# Substitutions in a minibinder against the PARP9 catalytic domain

The target was the PARP catalytic domain of the human protein mono-ADP-ribosyltransferase PARP9. Its site consisted mostly of loops beside a short helical stretch, and faced the second and third helices of a 64-residue minibinder.

Target sequence: IQQQKTQDEMKENIIFLKCPVPPTQELLDQKKQFEKCGLQVLKVEKIDNEVLMAAFQRKKKMMEEKLHRQPVSHRLFQQVPYQFCNVVCRVGFQRMYSTPCDPKYGAGIYFTKNLKNLAEKAKKISAADKLIYVFEAEVLTGFFCQGHPLNIVPPPLSPGAIDGHDSVVDNVSSPETFVIFSGMQAIPQYLWTCTQEYVQSQDYSSGPMRPFAQHPWRGFASG

Starting binder: SEIEEFERIIEELLEKLREFVKEGKLSEETYRSYVREYREYRGNPLKMSFFIRYVRYAVRKLRQ

This is the structural model for those sequences.
Amino acid sequence: IQQQKTQDEMKENIIFLKCPVPPTQELLDQKKQFEKCGLQVLKVEKIDNEVLMAAFQRKKKMMEEKLHRQPVSHRLFQQVPYQFCNVVCRVGFQRMYSTPCDPKYGAGIYFTKNLKNLAEKAKKISAADKLIYVFEAEVLTGFFCQGHPLNIVPPPLSPGAIDGHDSVVDNVSSPETFVIFSGMQAIPQYLWTCTQEYVQSQDYSSGPMRPFAQHPWRGFASG
Amino acid sequence: SEIEEFERIIEELLEKLREFVKEGKLSEETYRSYVREYREYRGNPLKMSFFIRYVRYAVRKLRQ
């Protein structure tokens, strides 16, 4: 076994921490919201990365100076494939990993506030027994405008202006999808590991005293 | 040479975007934003590959 590989794994763990979170009422309430949307929560982990937090706070201060007030922010969600979860924890959100295949609102980093829509999209993509990984992030959305497929940067605040918008959205009147063009505008705070399969613990709570193969009422939700 | 091939592909795609500017389908300001982003990505194969994928998408949208 090569010692170099073990040392590199330890360095990755030092860069950020993912810790199981003590149950607060706020987290229990958020878990209920996930579950109402069809996302059975298996665990939630708090992400603690001091380098990312420092970059996020610096970006926030720069936006405050531009706007002469606190920038608007939103608590938003992004589903991320398993293989990219540690990259997000280590280096944050990046356009290369976060821009969808059909970027209707431009080449940015996509977030939603609508967990129900997120769960519906995950169902269409999910193969059997696949876990669903959802980041909860604070996103500095600031001044936003209507997004378009050709946006590679935020549009200027007015024609010819030096300063641009801070994000774009799917619908200015009722925004549900927010797109930013800098990873420093978002800080991942929690990673929610979910499934859309029925969790077997519900069968356990309904009385798992007998072998399942012998009971005719297997498969009923009252289980 | 992977970088050189990506540069050739990108330059061809940017020429296609330039033609859309001449046709009035793409603003000069938006075209300049693509050129600026390419300058930031040059020399990084992963970023250049992402840029290629996105500009191909943009060309498709401009053709419809």
């Amino acid at each position: 076994i090569q010692q170099q590989k073990t040392q590199d794994e330890m360095k990755e763990n030092i860069i950020f921490l993912k810790c199981p979170v003590p149950p607060t009422q706020e987290l229990l309430d958020q878990k209920k919201q996930f579950e109402k949307c069809g996302l059975q929560v298996l665990k939630v982990e708090k992400i603690d990365n001091e380098v990312l937090m420092a970059a996020f706070q610096r970006k926030k201060k720069m936006m405050e100076e531009k706007l002469h007030r606190q920038p608007v922010s939103h608590r938003l969600f992004q589903q991320v494939p398993y293989q990219f979860c540690n990259v997000v924890c280590r280096v944050g959100f990046q356009r290369m990993y976060s821009t969808p295949c059909d970027p209707k609102y431009g080449a940015g980093i996509y977030f939603t506030k609508n967990l129900k829509n997120l769960a519906e999209k995950a169902k269409k993509i999910s193969a059997a027994d696949k876990l669903i990984y959802v980041f909860e992030a604070e996103v500095l959305t600031g001044f936003f405008c209507q997004g378009h497929p050709l946006n590679i940067v935020p549009p200027p605040l007015s024609p010819g202006a030096i300063d641009g918008h801070d994000s774009v959205v799917d619908n200015v009147s009722s925004p549900e999808t927010f797109v930013i063009f800098s990873g420093m505008q978002a800080i991942p705070q929690y990673l929610w590991t979910c499934t859309q399969e029925y969790v077997q613990s519900q069968d356990y709570s309904s009385g798992p005293m007998r072998p399942f193969a012998q009971h005719p009422w297997r498969g009923f939700a009252s289980g | 040479s992977e970088i050189e091939e990506f540069e050739r592909i990108i330059e061809e795609l940017l020429e296609k975007l330039r033609e859309f500017v001449k046709e009035g389908k793409l603003s000069e300001e938006t075209y300049r934003s693509y050129v600026r982003e390419y300058r930031e990505y040059r020399g990084n194969p992963l970023k250049m590959s992402f840029f290629i994928r996105y500009v191909r998408y943009a060309v498709r949208k401009l053709r419809q």

On the target, helical R95 and M96 led into a loop bearing T99, D102, P103 and A107, while another loop presented P149, L150, I152, V153 and P156. All structures and binding outcomes were computed, not measured. Each mutant was compared with its parent sequence, the best design up to that point. Substitutions always refer to the binder.

## F50->W + Y57->E

In helix 3, F50 lay against target R95, M96 and T99, while Y57 hydrogen-bonded to target D102 and touched P103. The mutant was predicted to bind far less tightly than the parent sequence. It could not be placed reliably, so no contacts explained the loss.

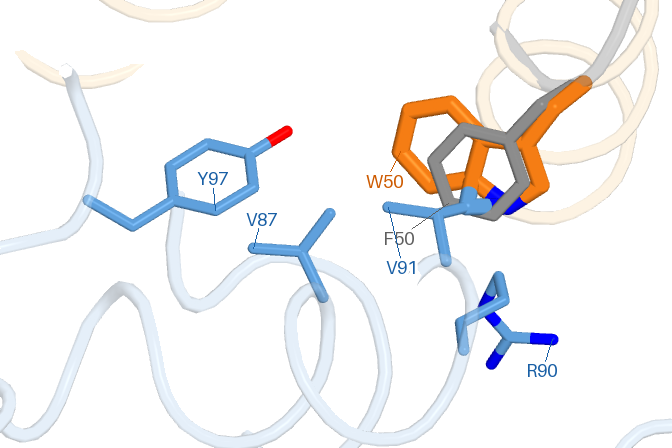
F50->W near target V87, R90, V91 and Y97, with the old binder overlaid on the new pose (old side chain gray, new orange, target residues blue). Here and below, any dashes link polar atoms that lie close in one sampled model; the description keeps to bonds found in a majority of the models.

## E37->A + Y54->F

E37, in helix 2, formed a salt bridge with target R95 and touched I152 and V153. Y54, in helix 3, contacted target P103, A107 and I152 and hydrogen-bonded to the P149 and N151 backbone. The modelled interaction was essentially unaffected. Both replacements still reached I152, suggesting that the lost polar bonds brought little net benefit, or that opposing effects cancelled.

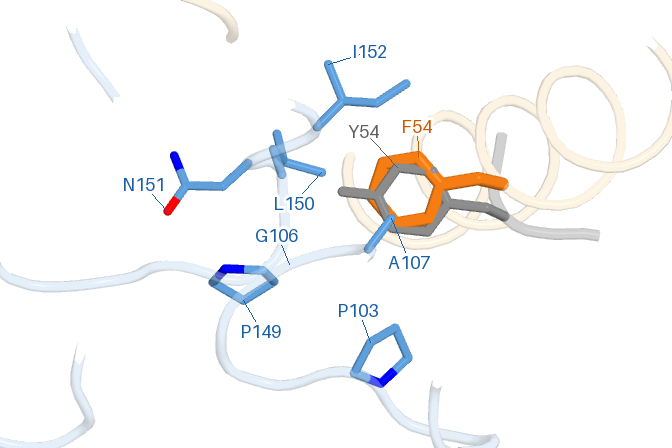
Y54->F among target A107, L150, N151 and I152.

## E29->M + E37->W

E29, in helix 2, rested on target P156, and E37 paired with target R95. These substitutions made predicted binding weaker. M29 found no stable partner, while W37 spread across target R95, A107 and I152. Binder Y41 lost its hydrogen bond to R95, perhaps because the indole crowded the site.

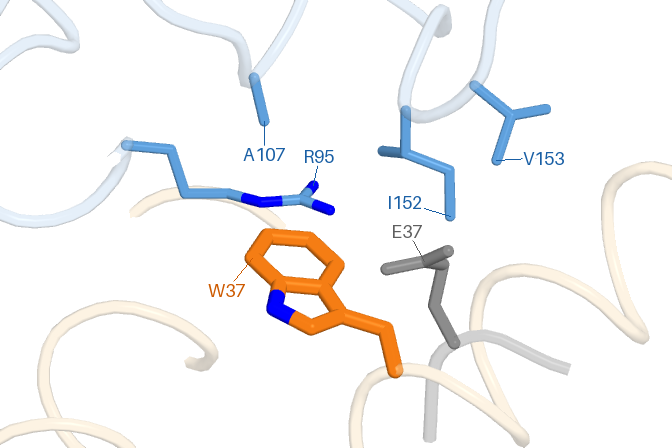
E37->W beside target R95, A107, I152 and V153.

## E29->T + E37->Q

The same glutamates, beside target P156 and R95, became neutral polar residues. Computed affinity was about unaltered. T29 left P156, and Q37 hydrogen-bonded to R95, so the charge at binder position 37 appeared dispensable.

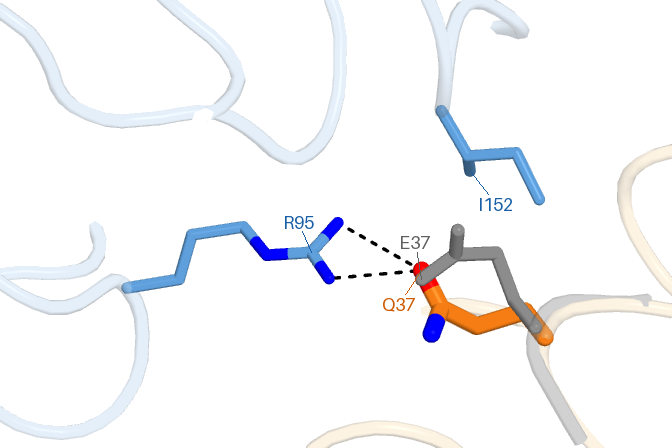
E37->Q beside target R95 and I152, with the old binder overlaid on the new pose.

## F50->Q

Glutamine replaced the ring covering target R95, M96 and T99. Predicted affinity stayed roughly where it was. Q50 made no lasting contact and binder Y54 picked up T99, implying that the ring's packing was not essential here.

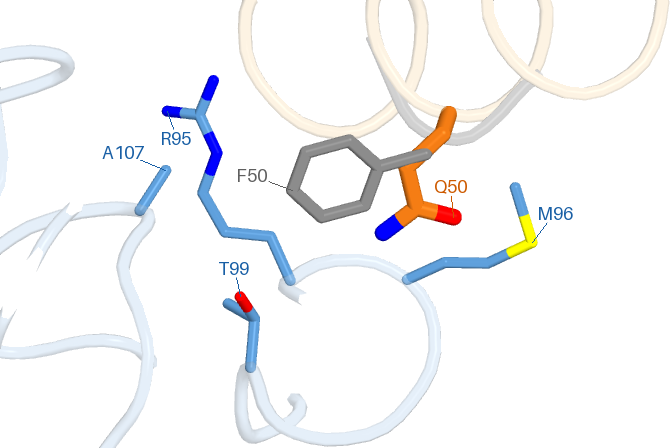
F50->Q near target R95, M96, T99 and A107.

## E37->V

Valine replaced the glutamate lying between target R95 and the nonpolar I152 and V153. This mutant was predicted to bind far more tightly and became the parent sequence. V37 touched I152 without the salt bridge, and binder S33 reached V153. A compact, branched hydrocarbon probably suited this surface better than a carboxylate, which is costly to withdraw from water.

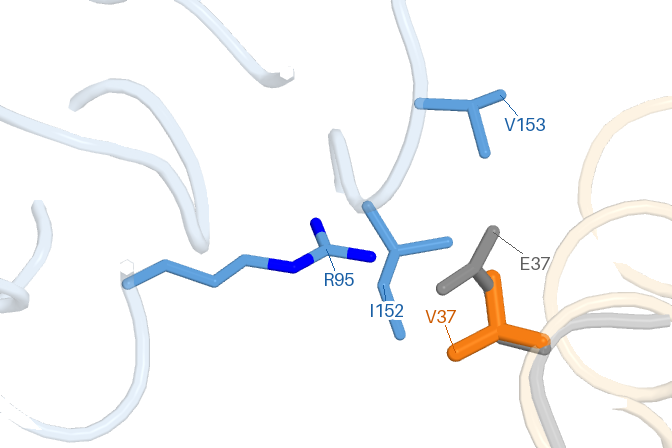
E37->V beside target R95, I152 and V153.

## L26->I + S33->W + Y41->W

Binder loop residue L26 grazed target L150; in helix 2, S33 met target V153 and Y41 hydrogen-bonded to target R95. The modelled interaction was disfavoured. I26 remained peripheral, W33 added contact with target P156, and W41 lay against R95 without bonding to it. Either the lost bond or the added bulk may have been responsible.

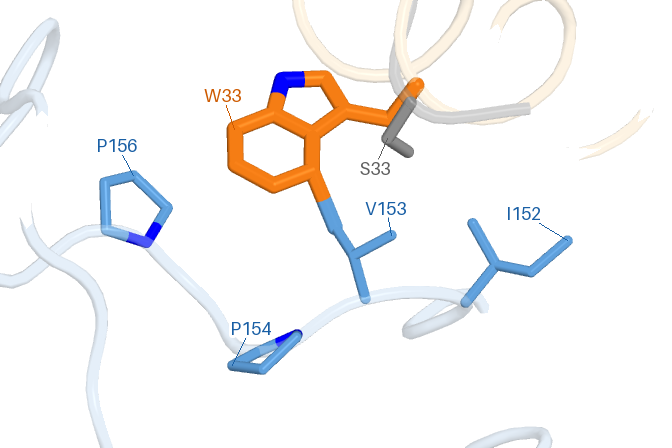
S33->W near target I152, V153, P154 and P156.

## F50->D + K61->Y

F50 covered target R95, M96 and T99, and K61, late in helix 3, touched target P149. Predicted binding was little different. D50 formed a salt bridge with R95, and Y61 contacted target H148, P149 and L150. These gains may have been offset as binder Y54 lost its backbone bonds and its contact with target I152.

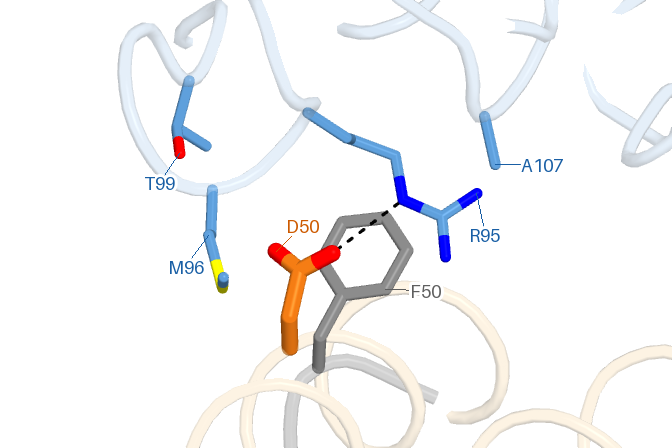
F50->D beside target R95, M96, T99 and A107.

## L46->E + Y54->M + Y57->E

Along helix 3, L46 touched target M96, Y54 spanned both target loops, and Y57 bonded to target D102. Computed affinity was largely unaltered. E46 scarcely reached M96, M54 met target T99 and A107, and E57 placed a like charge near D102. Binder K61 gained a salt bridge to D102 and a bond to the target P103 backbone, possibly compensating.

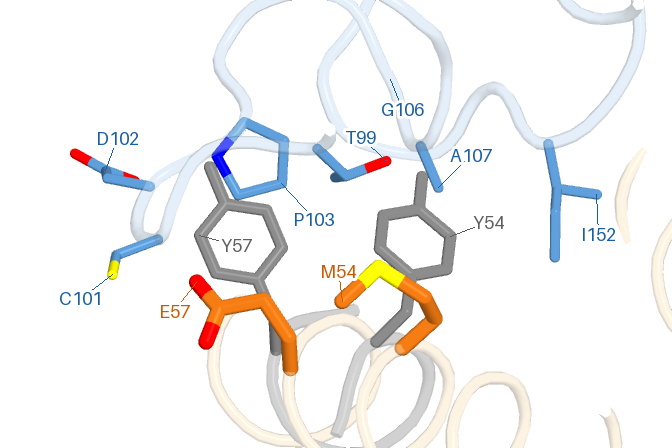
Y54->M + Y57->E near target T99, D102, P103 and A107.

## F51->L + Y54->M + Y57->E

Here the same tyrosine substitutions accompanied one at F51, a helix 3 residue touching target I152. Predicted affinity stayed about level. L51 only brushed I152, and binder K61 again engaged target D102 and P103, consistent with the same compensation.

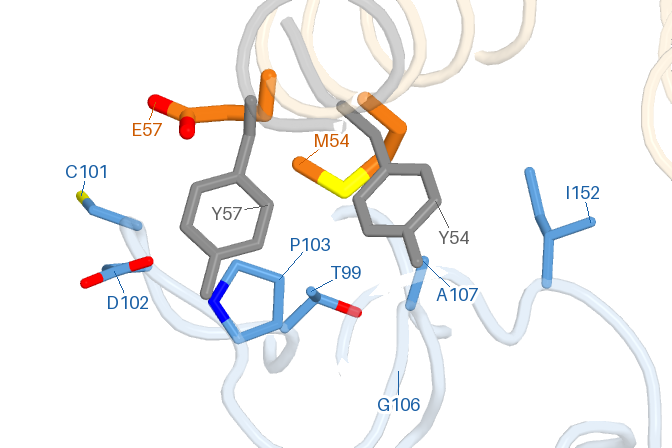
Y54->M + Y57->E near target D102, P103, A107 and I152.

## V37->A + Y54->V + A58->V

V37 sat on target I152, Y54 bridged the target loops, and A58, in helix 3, skimmed target L150. The mutant was predicted to bind less tightly. V58 settled against L150 and A37 kept I152, but V54 retained only target A107. Shrinking two central side chains probably cost more than V58 returned.

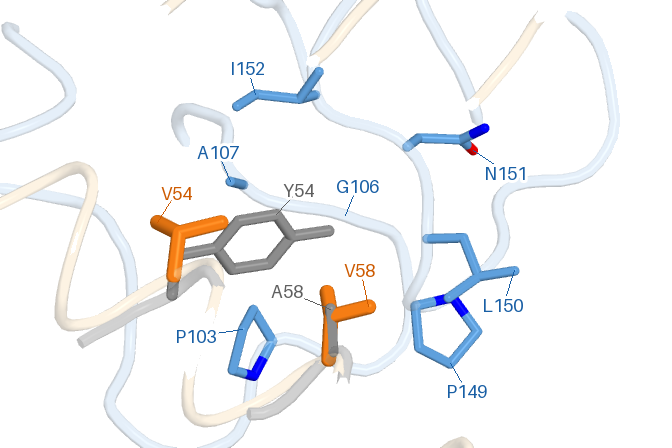
Y54->V + A58->V among target A107, P149, L150 and I152.

## V37->M + F50->Q + Y54->Q

The outgoing residues covered, respectively, target I152, the patch around M96, and both loops. The modelled interaction was strongly disfavoured. M37 and Q54 still touched I152, but Q50 made only marginal contact, and the hydrogen bonds from binder positions 41 and 54 disappeared. Since F50->Q alone had been tolerated in the starting binder, the other substitutions or their combination were likelier causes.

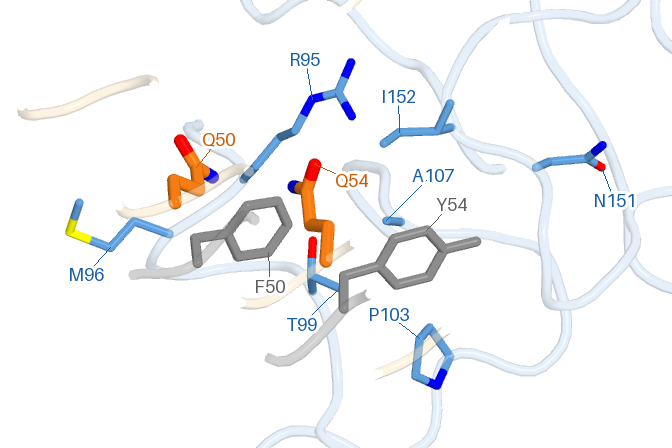
F50->Q + Y54->Q near target R95, M96, A107 and I152.

## K47->P + F51->L + Y57->W

K47, early in helix 3, touched target M96, F51 met target I152, and Y57 bonded to target D102 while contacting P103 and P149. Predicted binding became slightly stronger, and all three substitutions entered the parent sequence. P47 kept M96, L51 loosened from I152, and W57 lay against both target prolines without the D102 bond. Binder Y54 gained a bond to the target L150 backbone. Indoles stack well on prolines, and proline can suit a helix's first turn, but neither effect was isolated.

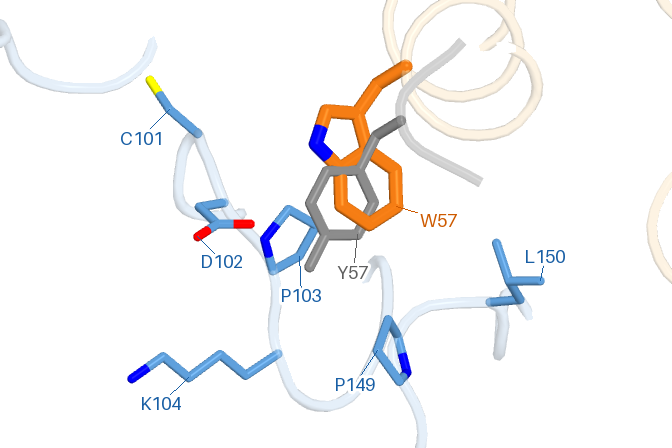
Y57->W beside target D102, P103 and P149.

## F50->Y + Y54->M + W57->E

F50 covered target R95, M96 and T99, Y54 bonded to the target backbone from P149 to N151, and W57 met target P103 and P149. Computed affinity was compromised. Y50 preserved its partners, M54 lost the backbone bonds, and E57 approached target D102. Binder K61 gained no salt bridge this time, perhaps leaving the repulsion unrelieved.

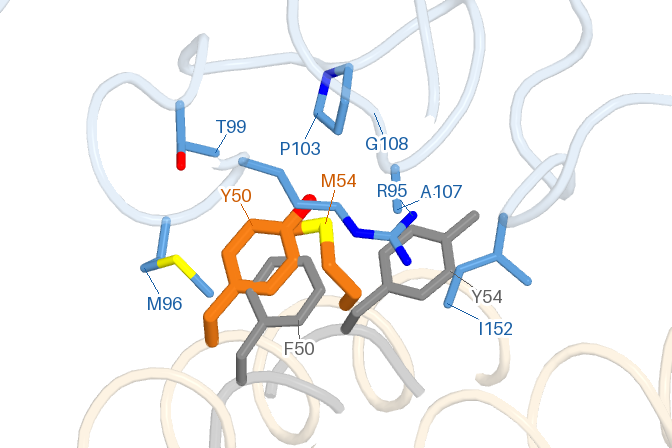
F50->Y + Y54->M near target R95, M96, P103 and A107.

## Y54->I

Isoleucine replaced the tyrosine touching target P103, A107 and I152 and bonding to the neighbouring backbone. Predicted affinity hardly moved. I54 contacted only A107, but binder R53 formed hydrogen bonds to the backbone of target T99 and P100, which may have balanced the losses.

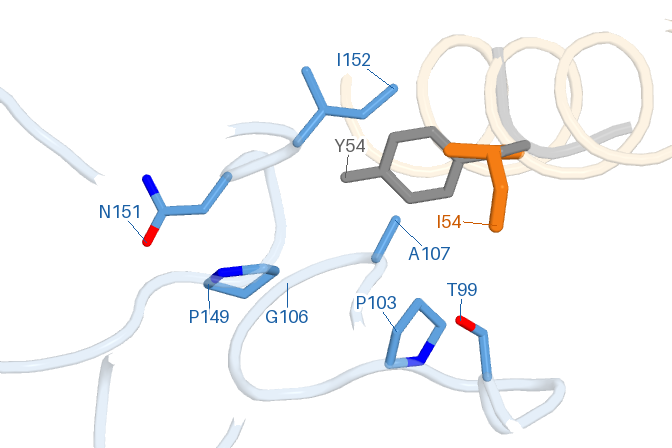
Y54->I among target T99, P103, A107 and I152.

## E29->S

Serine replaced the glutamate resting on target P156. The mutant was predicted to bind about as tightly as the parent sequence. S29 had no persistent partner, suggesting that this edge contact mattered little.

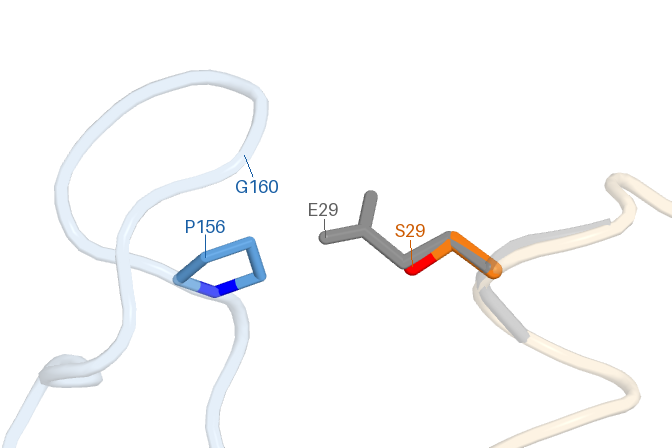
E29->S near target P156 and G160.

## Y54->I + V55->L

Y54 spanned both target loops, whereas its helix 3 neighbour V55 had no consistent target contact. The modelled interaction was slightly favoured, and both substitutions were kept. I54 touched target A107, binder R53 bonded to the target T99 backbone, and binder W57 bonded to target D102. Because Y54->I alone was neutral, L55 presumably contributed, although it did not engage the target and the contacts did not explain how.

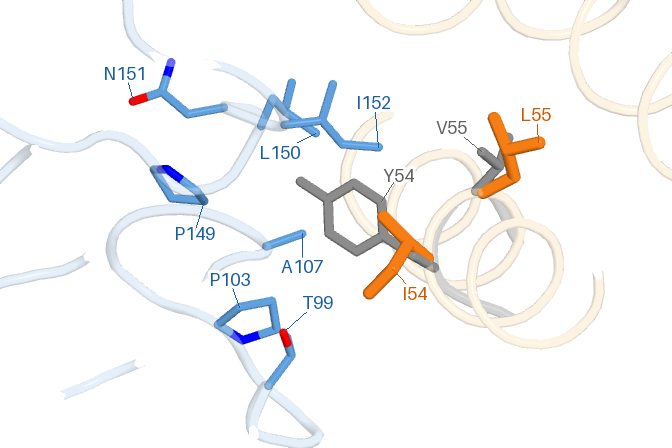
Y54->I + V55->L near target T99, P103, A107 and I152.

## The final design and the preferences of the site

The best design carried E37->V + K47->P + F51->L + Y54->I + V55->L + Y57->W. It was predicted to bind far more tightly than the starting binder, through a confidently modelled interface.

Final binder: SEIEEFERIIEELLEKLREFVKEGKLSEETYRSYVRVYREYRGNPLPMSFLIRILRWAVRKLRQ

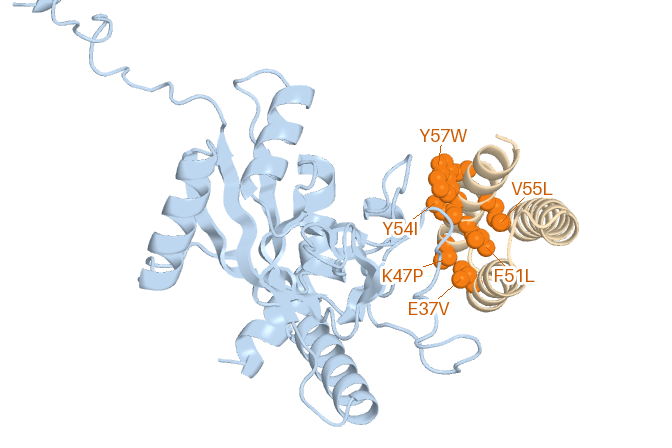
The final complex, with the target pale blue, the binder pale orange and side chains differing from the start as orange spheres.

The predictions most clearly favoured a compact, branched nonpolar residue at binder position 37, against target I152. Around this valine, binder Y34 bonded to the target L150 backbone and binder Y41 to target R95, although neither was tested alone. In helix 3, the favoured combination placed P47 and F50 on target M96, I54 on target A107, and W57 against target P103 and P149, with leucine at binder position 55. Binder positions 29, 50 and 54 each tolerated a single substitution.

The predictions argued against glutamate at binder position 37, and against combinations that enlarged that residue, introduced tryptophans into helix 2, or shrank positions 37 and 54 together. Glutamate at binder position 57, beside target D102, was tolerated only in mutants where binder K61 supplied a countercharge.